A histidine sits on a loop just past the end of a β-strand in our target, a bacterial gamma-butyrobetaine hydroxylase-like N-terminal domain-containing protein. Its ring offers a binder both a flat face to lean on and nitrogens for hydrogen bonding.

Target sequence: MQDPKTTPRDVKAPHGGRVMEIRWADGHRSVLPHEVLRGYCPCAHCQGHSGTIKYVPGGDLEMRELQQVGNYALQFTWGDRHDTGIYTYRYLRSLCQCDECKPGFRPPGQS

The starting 63-residue minibinder: DKNYPFHLKIFPFEFKGKEYRVFFLLDRRRGRARMRFSKAAKKLFKKHPKFKRYFEKLFKKFQ

Predicted complex (target, then binder):
Amino acid sequence: MQDPKTTPRDVKAPHGGRVMEIRWADGHRSVLPHEVLRGYCPCAHCQGHSGTIKYVPGGDLEMRELQQVGNYALQFTWGDRHDTGIYTYRYLRSLCQCDECKPGFRPPGQS
Amino acid sequence: DKNYPFHLKIFPFEFKGKEYRVFFLLDRRRGRARMRFSKAAKKLFKKHPKFKRYFEKLFKKFQ
């Protein structure tokens, strides 16, 4: 019914370690550094209207809050107070850069 | 390391061919813990309150 590659089962956001860990229904674990999450924030303020996702450095990478949006996304409040990004689980899975998830991985900025 | 200020756990389950979800969200920095249900799970628990009691017991152990 739902794609198991983008269905989360467990999300841990370690304080001080600056990574978020997601275990997915397909058994895979993604380790997503806060730098990656914040730098690729999908909100319109960070990305504009260019049509491609670009890396935009944030300030303080502390994750101050984590909220679930419906059943399909997460929202964070960062230490720099940025809180406008809505990260769908599909988008979060797309940020996993391990060889298993992205055979022949292409660097960010490819469209 | 067990210092996870935020922990979201999602319990998918099936009953009679339908999928249901229960969510545990722990915010250790603020001392908050919440259990949430999908709309389908809320309806199921009204008819079958022992399912809700099962997840309530599990939630106490999660905290």
């Amino acid at each position: 019914m739902q794609d198991p590659k983008t269905t989360p089962r467990d999300v841990k956001a370690p304080h001080g370690g600056r990574v978020m860990e997601i275990r997915w229904a397909d058994g895979h674990r993604s380790v997503l550094p806060h730098e990656v999450l914040r730098g690729y924030c999908p909100c319109a303020h960070c990305q504009g209207h260019s049509g491609t996702i670009k890396y935009v450095p944030g300030g303080d990478l502390e994750m101050r809050e984590l909220q679930q949006v419906g059943n399909y996304a997460l929202q964070f409040t960062w230490g720099d107070r940025h809180d406008t990004g809505i990260y769908t689980y599909r988008y979060l899975r797309s940020l996993c850069q391990c060889d298993e998830c992205k055979p022949g991985f292409r660097p960010p900025g490819q469209s | 390391d067990k210092n996870y200020p935020f922990h979201l756990k999602i319990f998918p389950f099936e009953f009679k061919g339908k999928e249901y979800r229960v969510f545990f969200l722990l915010d250790r920095r603020r001392g908050r813990a919440r259990m949430r249900f999908s709309k389908a799970a809320k309806k199921l628990f009204k008819k079958h309150p022992k399912f809700k009691r099962y997840f309530e017991k599990l939630f106490k152990k999660f905290q």

Every structure and binding change described here was predicted by computation, and none was observed in an experiment.

That histidine is the target's His15. The binder's first strand ran up to it, with Phe6, Leu8 and Ile10 making backbone hydrogen bonds to target Ala13, Val11 and Arg9, respectively. The binder also met a second stretch of the target, from Glu62 to Asn71. Each candidate below made one or more swaps in the template, meaning the best design so far. Residues belong to the binder unless marked as the target's.

## Candidate 1: Leu25 to Ala

Swapping Leu25 to Ala was predicted to leave the design about level with the template. The leucine had only grazed target Leu66, and alanine made no lasting contact, so there was apparently little to lose by trimming it.

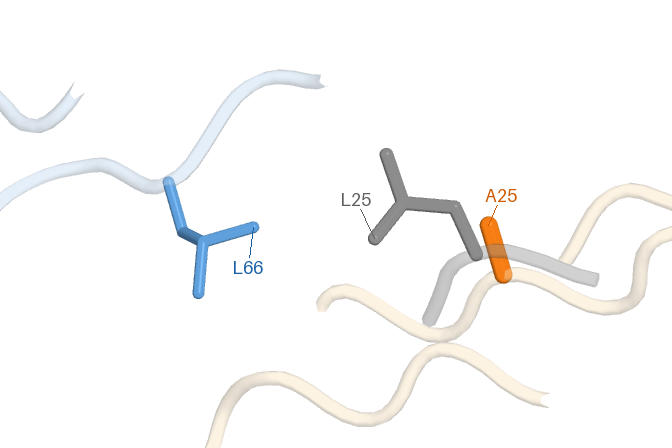
Leu25 to Ala beside target Leu66, with the old side chain in gray, the new one in orange and the target in blue. Each close-up shows one of several predicted models, with close polar atoms joined by dashes; the discussion ignores those that don't recur across predictions.

## Candidate 2: Ile10 to Glu

For the Ile10 to Glu variant, the predicted strength of binding shrank drastically. Isoleucine had rested against target Pro8 and Arg9, whereas the glutamate version could not be placed on the target with confidence. A charge may be costly in this spot, even next to an arginine.

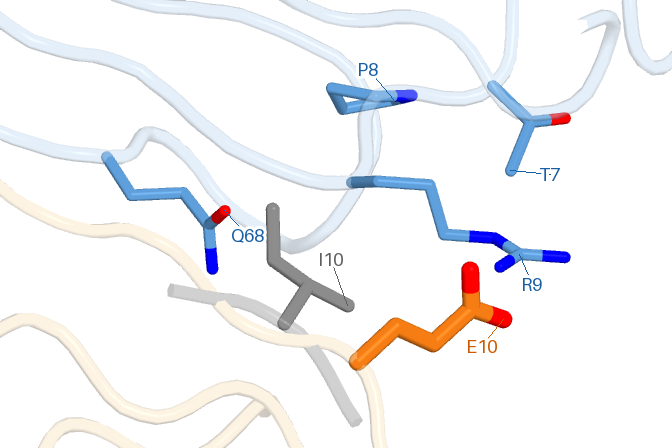
Ile10 to Glu, with target Thr7, Pro8, Arg9 and Gln68.

## Candidate 3: Ile10 to Gln

The modeled complex suggested that Ile10 to Gln hardly changed binding. Glutamine kept the backbone pairing with target Arg9 and traded isoleucine's packing for a hydrogen bond to the backbone of target Pro8. Since glutamine is close to a neutral glutamate, charge was probably the earlier problem.

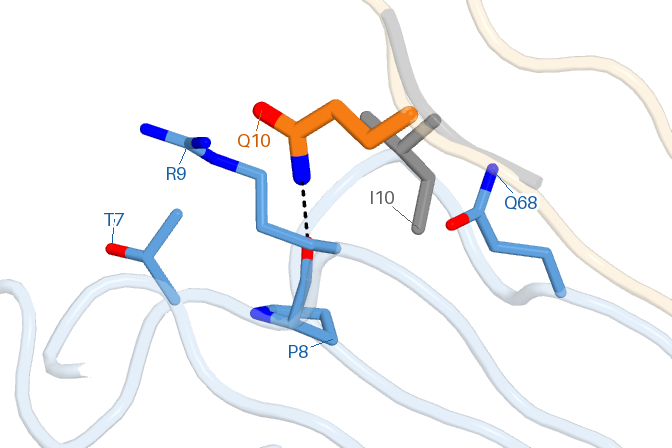
Ile10 to Gln near target Pro8 and Arg9.

## Candidate 4: Phe23 to Tyr

Phe23 to Tyr gave roughly the same predicted affinity as the template. Either ring, projecting from the second strand, lay against target Gln68 and Asn71. Tyrosine added a hydrogen bond to that asparagine without evident benefit, so phenylalanine stayed.

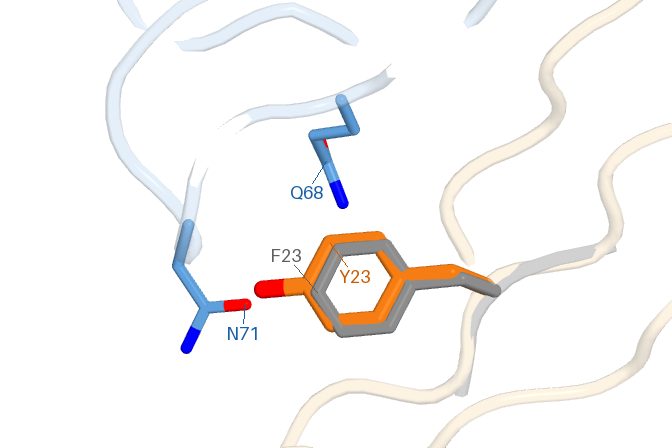
Phe23 to Tyr alongside target Gln68 and Asn71.

## Candidate 5: Arg29 to Asn

With Arg29 swapped to Asn, binding was expected to come out about even. This loop arginine had formed a hydrogen bond with target His15 and a salt bridge with target Glu62, and asparagine kept neither. Such pairings may be worth little where water competes for them.

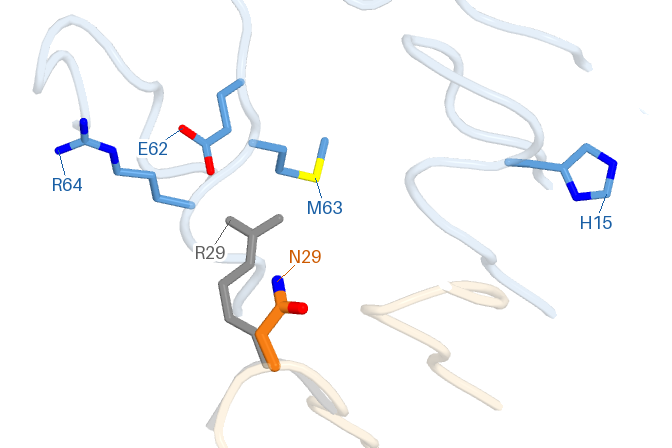
Arg29 to Asn, with target His15, Glu62, Met63 and Arg64.

## Candidate 6: Ile10 to Arg

For Ile10 to Arg, computed binding fell steeply. No reliable arrangement of the complex emerged to replace isoleucine's fit against target Pro8 and Arg9. Repulsion from that arginine might contribute, but with glutamate failing too, the simpler reading was that position 10 disfavored either charge.

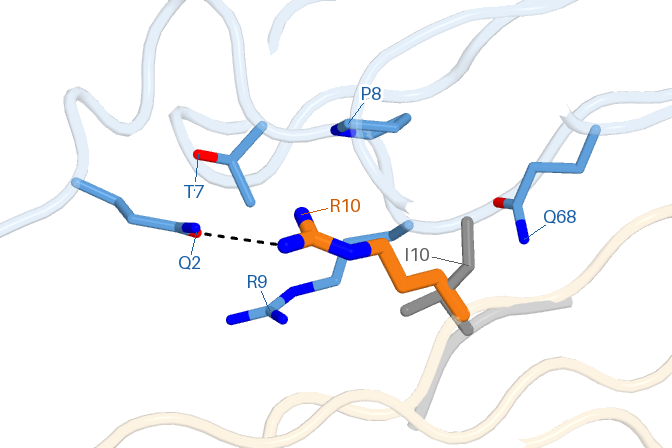
Ile10 to Arg among target Gln2, Thr7, Pro8, Arg9 and Gln68.

## Candidate 7: Positions 4, 8, 10 and 29

Modeling suggested that Tyr4 to Ile, Leu8 to Gly, Ile10 to Asn and Arg29 to Glu together loosened binding greatly. The original residues had touched the target from Pro8 to His15, and at Glu62, but now the binder's placement was uncertain. Glycine, which tends to destabilize strands, was a plausible culprit, though no swap could be singled out.

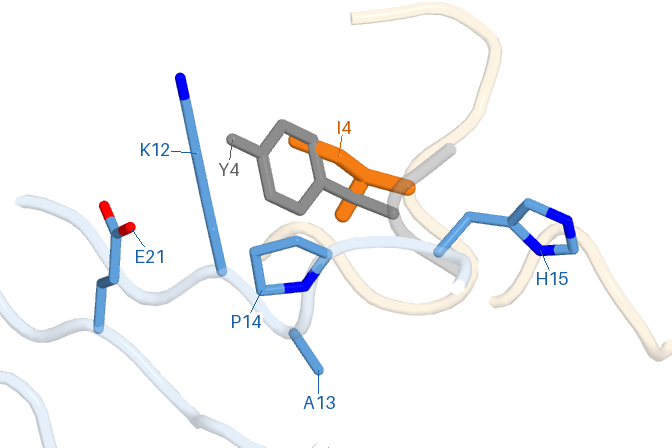
Tyr4 to Ile, with target Lys12 through His15 and Glu21.

## Candidate 8: Arg29 to Leu

Arg29 to Leu left predicted affinity near parity. Leucine gave up the links to target His15 and Glu62 and only brushed target Arg64, while Arg30 lost its salt bridge to target Glu65. Again, this loop's charge pairs seemed dispensable.

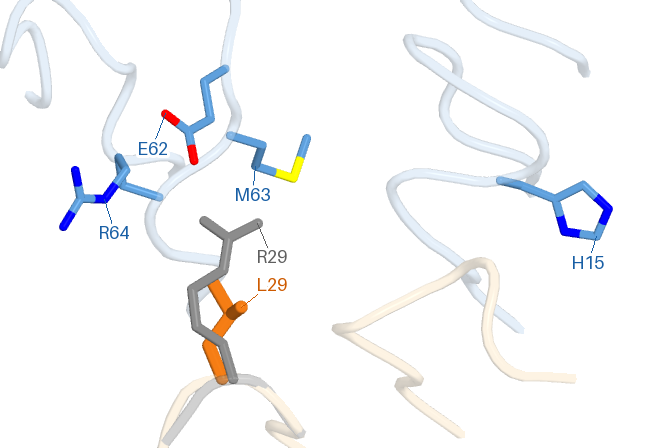
Arg29 to Leu near target His15, Glu62 and Arg64.

## Candidate 9: Tyr4 to Leu

The Tyr4 to Leu candidate was predicted to fall behind the template. Tyrosine, in the loop before the first strand, had leaned on target Lys12, while leucine merely skimmed target Pro14 and His15. The lost packing may explain the drop. Asp27 also gained a hydrogen bond to target His15 but came close to the like charge of target Glu65.

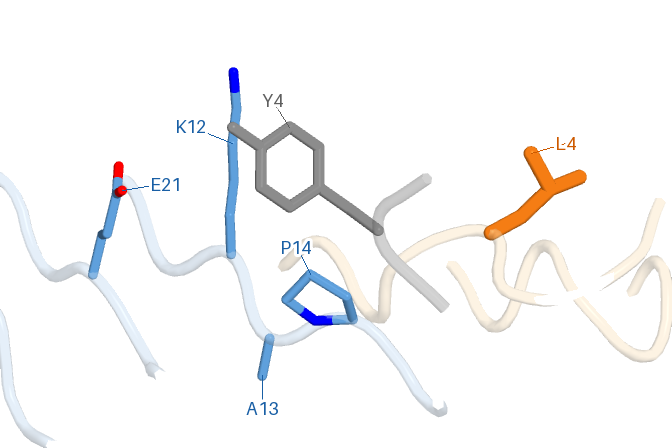
Tyr4 to Leu beside target Lys12, Ala13, Pro14 and Glu21.

## Candidate 10: Leu8 to Glu

For the Leu8 to Glu variant, modeled binding weakened severely. Leucine had packed against target Val11, and with glutamate there was no trustworthy bound structure. Pushing a carboxylate onto a largely hydrophobic patch probably cost too much.

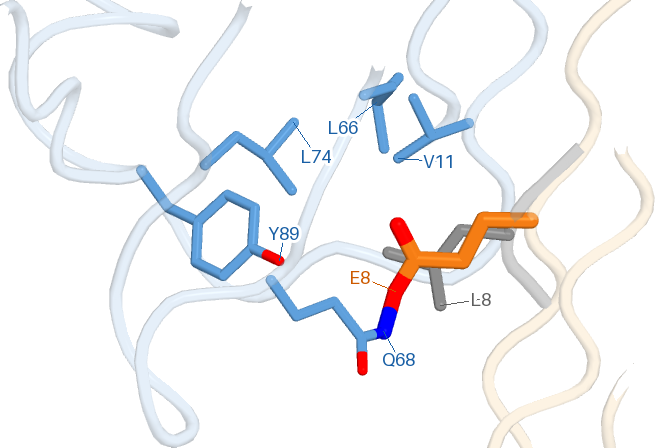
Leu8 to Glu, with target Val11, Leu66, Gln68, Leu74 and Tyr89.

## Candidate 11: Lys9 to Tyr

The modeled complex indicated that Lys9 to Tyr loosened binding. Both residues made only glancing contact with target Arg9 and Asp10, which explained little. The loss of His7's hydrogen bond to target Asp10 may have mattered, as may removing a positive charge near that aspartate.

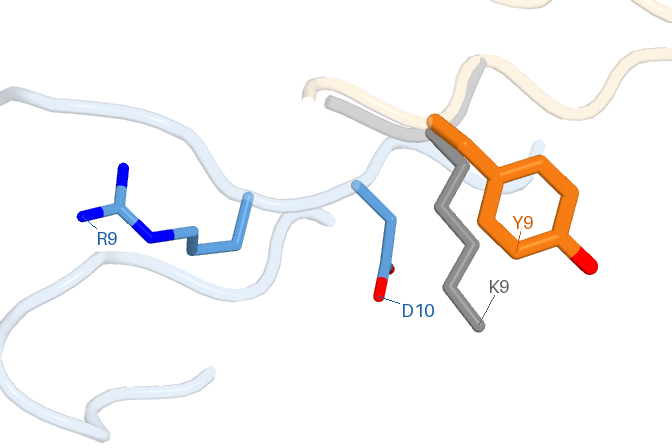
Lys9 to Tyr next to target Arg9 and Asp10.

## Candidate 12: Pro5 to Asp

Pro5 to Asp brought a gain in predicted affinity. Proline, at the start of the first strand, had simply rested on target His15. Aspartate kept that contact, hydrogen-bonded to the histidine and added a backbone hydrogen bond with target Ala13. Proline has no backbone NH to donate, so replacing it plausibly extended the strand pairing. This candidate replaced the starting design as the template.

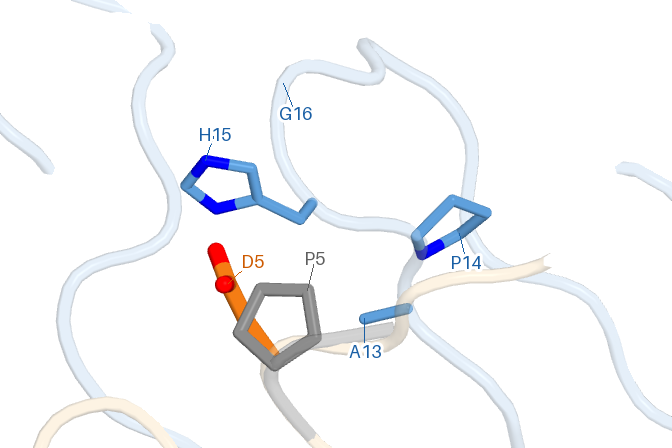
Pro5 to Asp, with target Ala13, Pro14, His15 and Gly16.

## Candidate 13: Positions 3, 6, 7 and 23

Combining Asn3 to Ser, Phe6 to Ile, His7 to Tyr and Phe23 to Thr was expected to put the design behind the new template. Ser3 and Tyr7 preserved their predecessors' contacts. However, Ile6 no longer reached target Arg64, and Thr23 lost most of the ring's contact with target Gln68 and Asn71. Either missing ring could have been responsible.

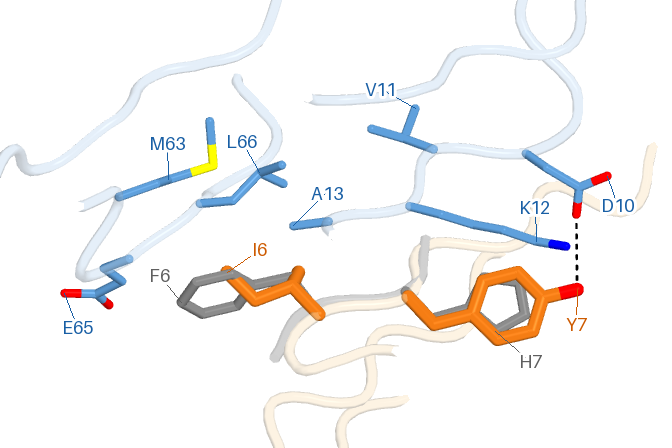
Phe6 to Ile and His7 to Tyr, with target Asp10 through Ala13, Met63, Glu65 and Leu66.

## Candidate 14: Positions 6, 7, 21 and 51

With Phe6 to Trp, His7 to Leu, Arg21 to Tyr and Phe51 to Tyr, predicted binding shrank sharply. Tryptophan, despite its size, lost contact with target Met63 and Arg64, and Leu7 dropped the hydrogen bond to target Asp10. Tyr21 settled against target Asn71, while helical position 51 stayed off the interface. The first two swaps looked likeliest to have hurt, but neither was tried alone.

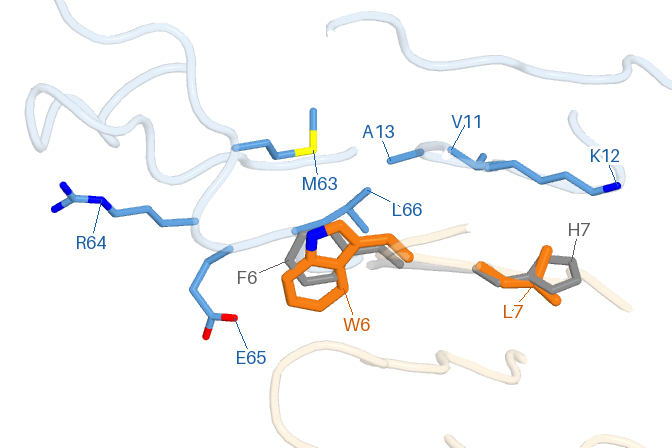
Phe6 to Trp and His7 to Leu, with target Val11 through Ala13 and Met63 through Leu66.

## Candidate 15: Positions 4, 5, 8 and 38

In the model, Tyr4 to Phe, Asp5 to Ser, Leu8 to Gln and Ser38 to Glu made binding much looser. Hydrogen bonds did appear, from Gln8 to target Gln68 and Tyr89 and from Glu38 to target Asn71. But Phe4 let go of target Lys12 and Ala13, and Ser5 stopped packing against target His15. The new bonds perhaps could not repay those losses and the cost of a polar group against target Val11.

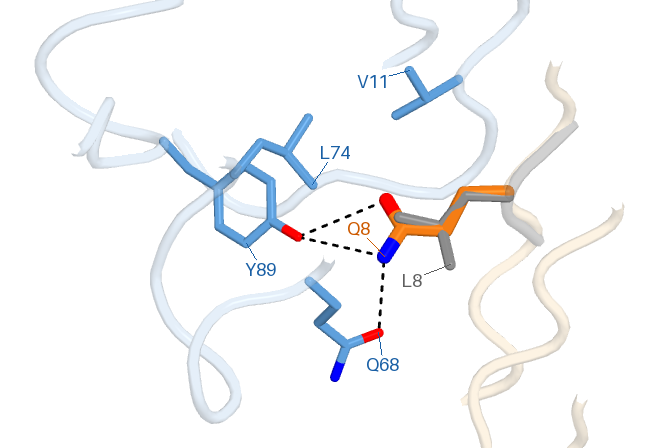
Leu8 to Gln among target Val11, Gln68, Leu74 and Tyr89.

## Candidate 16: Pro12 to Ile

Pro12 to Ile raised predicted affinity. Both residues lay against target Arg9, so the contacts did not explain the gain. Isoleucine suits β-strands far better than proline does and may have steadied this part of the first strand. It joined Asp5 in the template.

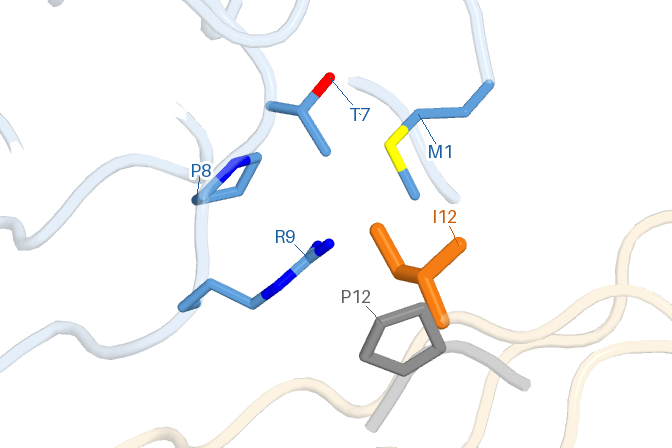
Pro12 to Ile near target Met1, Thr7, Pro8 and Arg9.

## Candidate 17: Positions 4, 10, 36 and 37

Together, Tyr4 to Gln, Ile10 to Val, Arg36 to Leu and Phe37 to Tyr were predicted to come out ahead. Gln4 still touched target Lys12 and Pro14 and added a hydrogen bond to the backbone of target Ala13. Val10 kept isoleucine's contacts, Leu36 gave up a hydrogen bond to the backbone of target Gly70, and position 37 still had no stable partner on the target. Elsewhere, Leu8 reached target Gln68 and Arg34 hydrogen-bonded to target Gln67. No single swap could claim the credit, and all four entered the template.

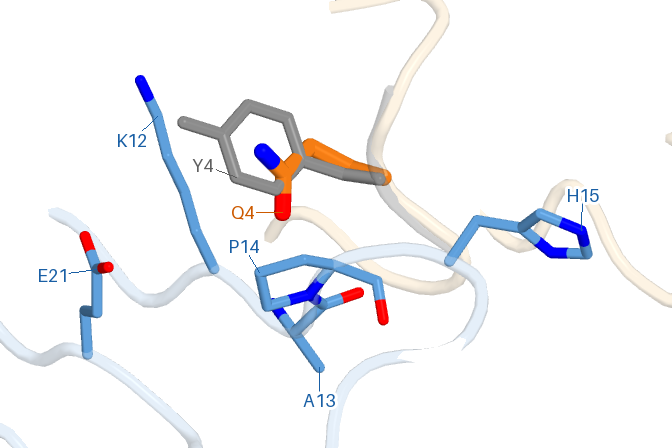
Tyr4 to Gln beside target Lys12 through His15 and Glu21.

## Candidate 18: Phe6 to Ala

For Phe6 to Ala, the computed strength of binding plunged. The ring had spanned target Ala13 and Met63 through Leu66. Alanine retained the backbone pairing but packed only against target Leu66, and Asn3 and Gln4 lost contacts too. The ring appeared to tie the two stretches of the site together.

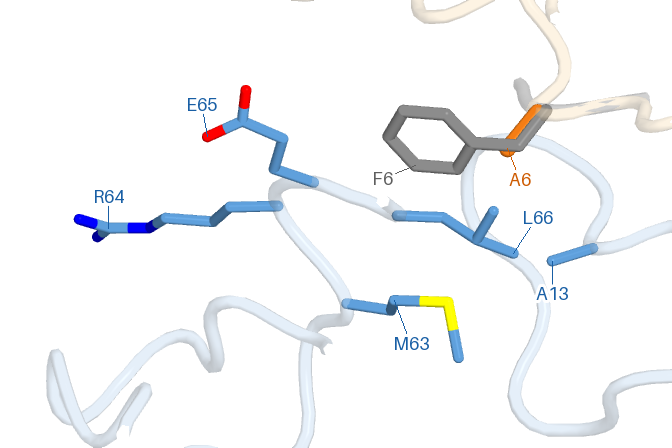
Phe6 to Ala, with target Ala13 and Met63 through Leu66.

## Candidate 19: Leu25 to Tyr

The modeled complex suggested that Leu25 to Tyr greatly loosened binding. Where leucine had made only light contact, tyrosine pressed against target Leu66 and hydrogen-bonded to its backbone. Meanwhile, Gln4 took over Asn3's backbone bond to target His15, losing its packing against target Lys12 and its hydrogen bond to target Ala13. Since alanine had been tolerated here, extra bulk may have nudged the binder out of position.

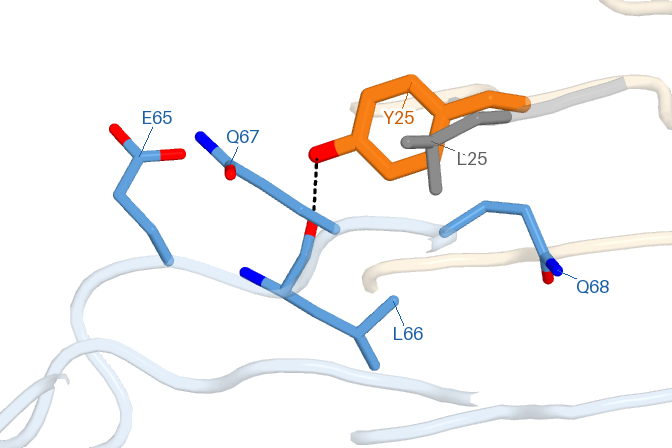
Leu25 to Tyr alongside target Glu65 through Gln68.

## What this target wants

The best design was candidate 17, predicted to bind far better than the start. It carried Gln4, Asp5, Val10, Ile12, Leu36 and Tyr37.

Final sequence: DKNQDFHLKVFIFEFKGKEYRVFFLLDRRRGRARMLYSKAAKKLFKKHPKFKRYFEKLFKKFQ

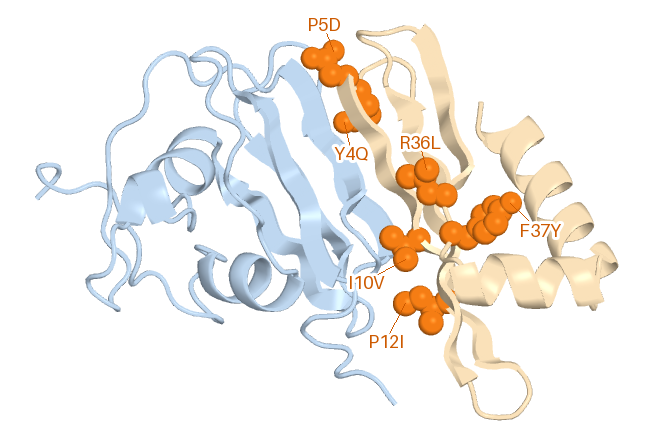
The final complex, with the target in pale blue, the binder in pale orange and side chains that differ from the start as orange spheres.

The predictions favored a binder strand paired with the target from Arg9 to Ala13, with its prolines replaced: Asp5 to engage target His15, and strand-friendly Ile12 at the other end. Two hydrophobic side chains appeared to carry the interface, Phe6 between target Ala13 and the Met63 to Leu66 stretch, and Leu8 against target Val11. Every candidate that changed either fared worse, though often with other swaps aboard.

Around them, the predictions favored an uncharged residue at position 10, a side chain at position 4 that reached target Lys12 and, more tentatively, a hydrogen bond from position 7 to target Asp10 and a ring at position 23. Position 29 was forgiving. They argued against charge at position 10, polar residues at position 8, shrinking Phe6, and tyrosine at position 9 or 25. Extra hydrogen bonds seemed worthwhile only when the strand pairing and its hydrophobic packing stayed intact.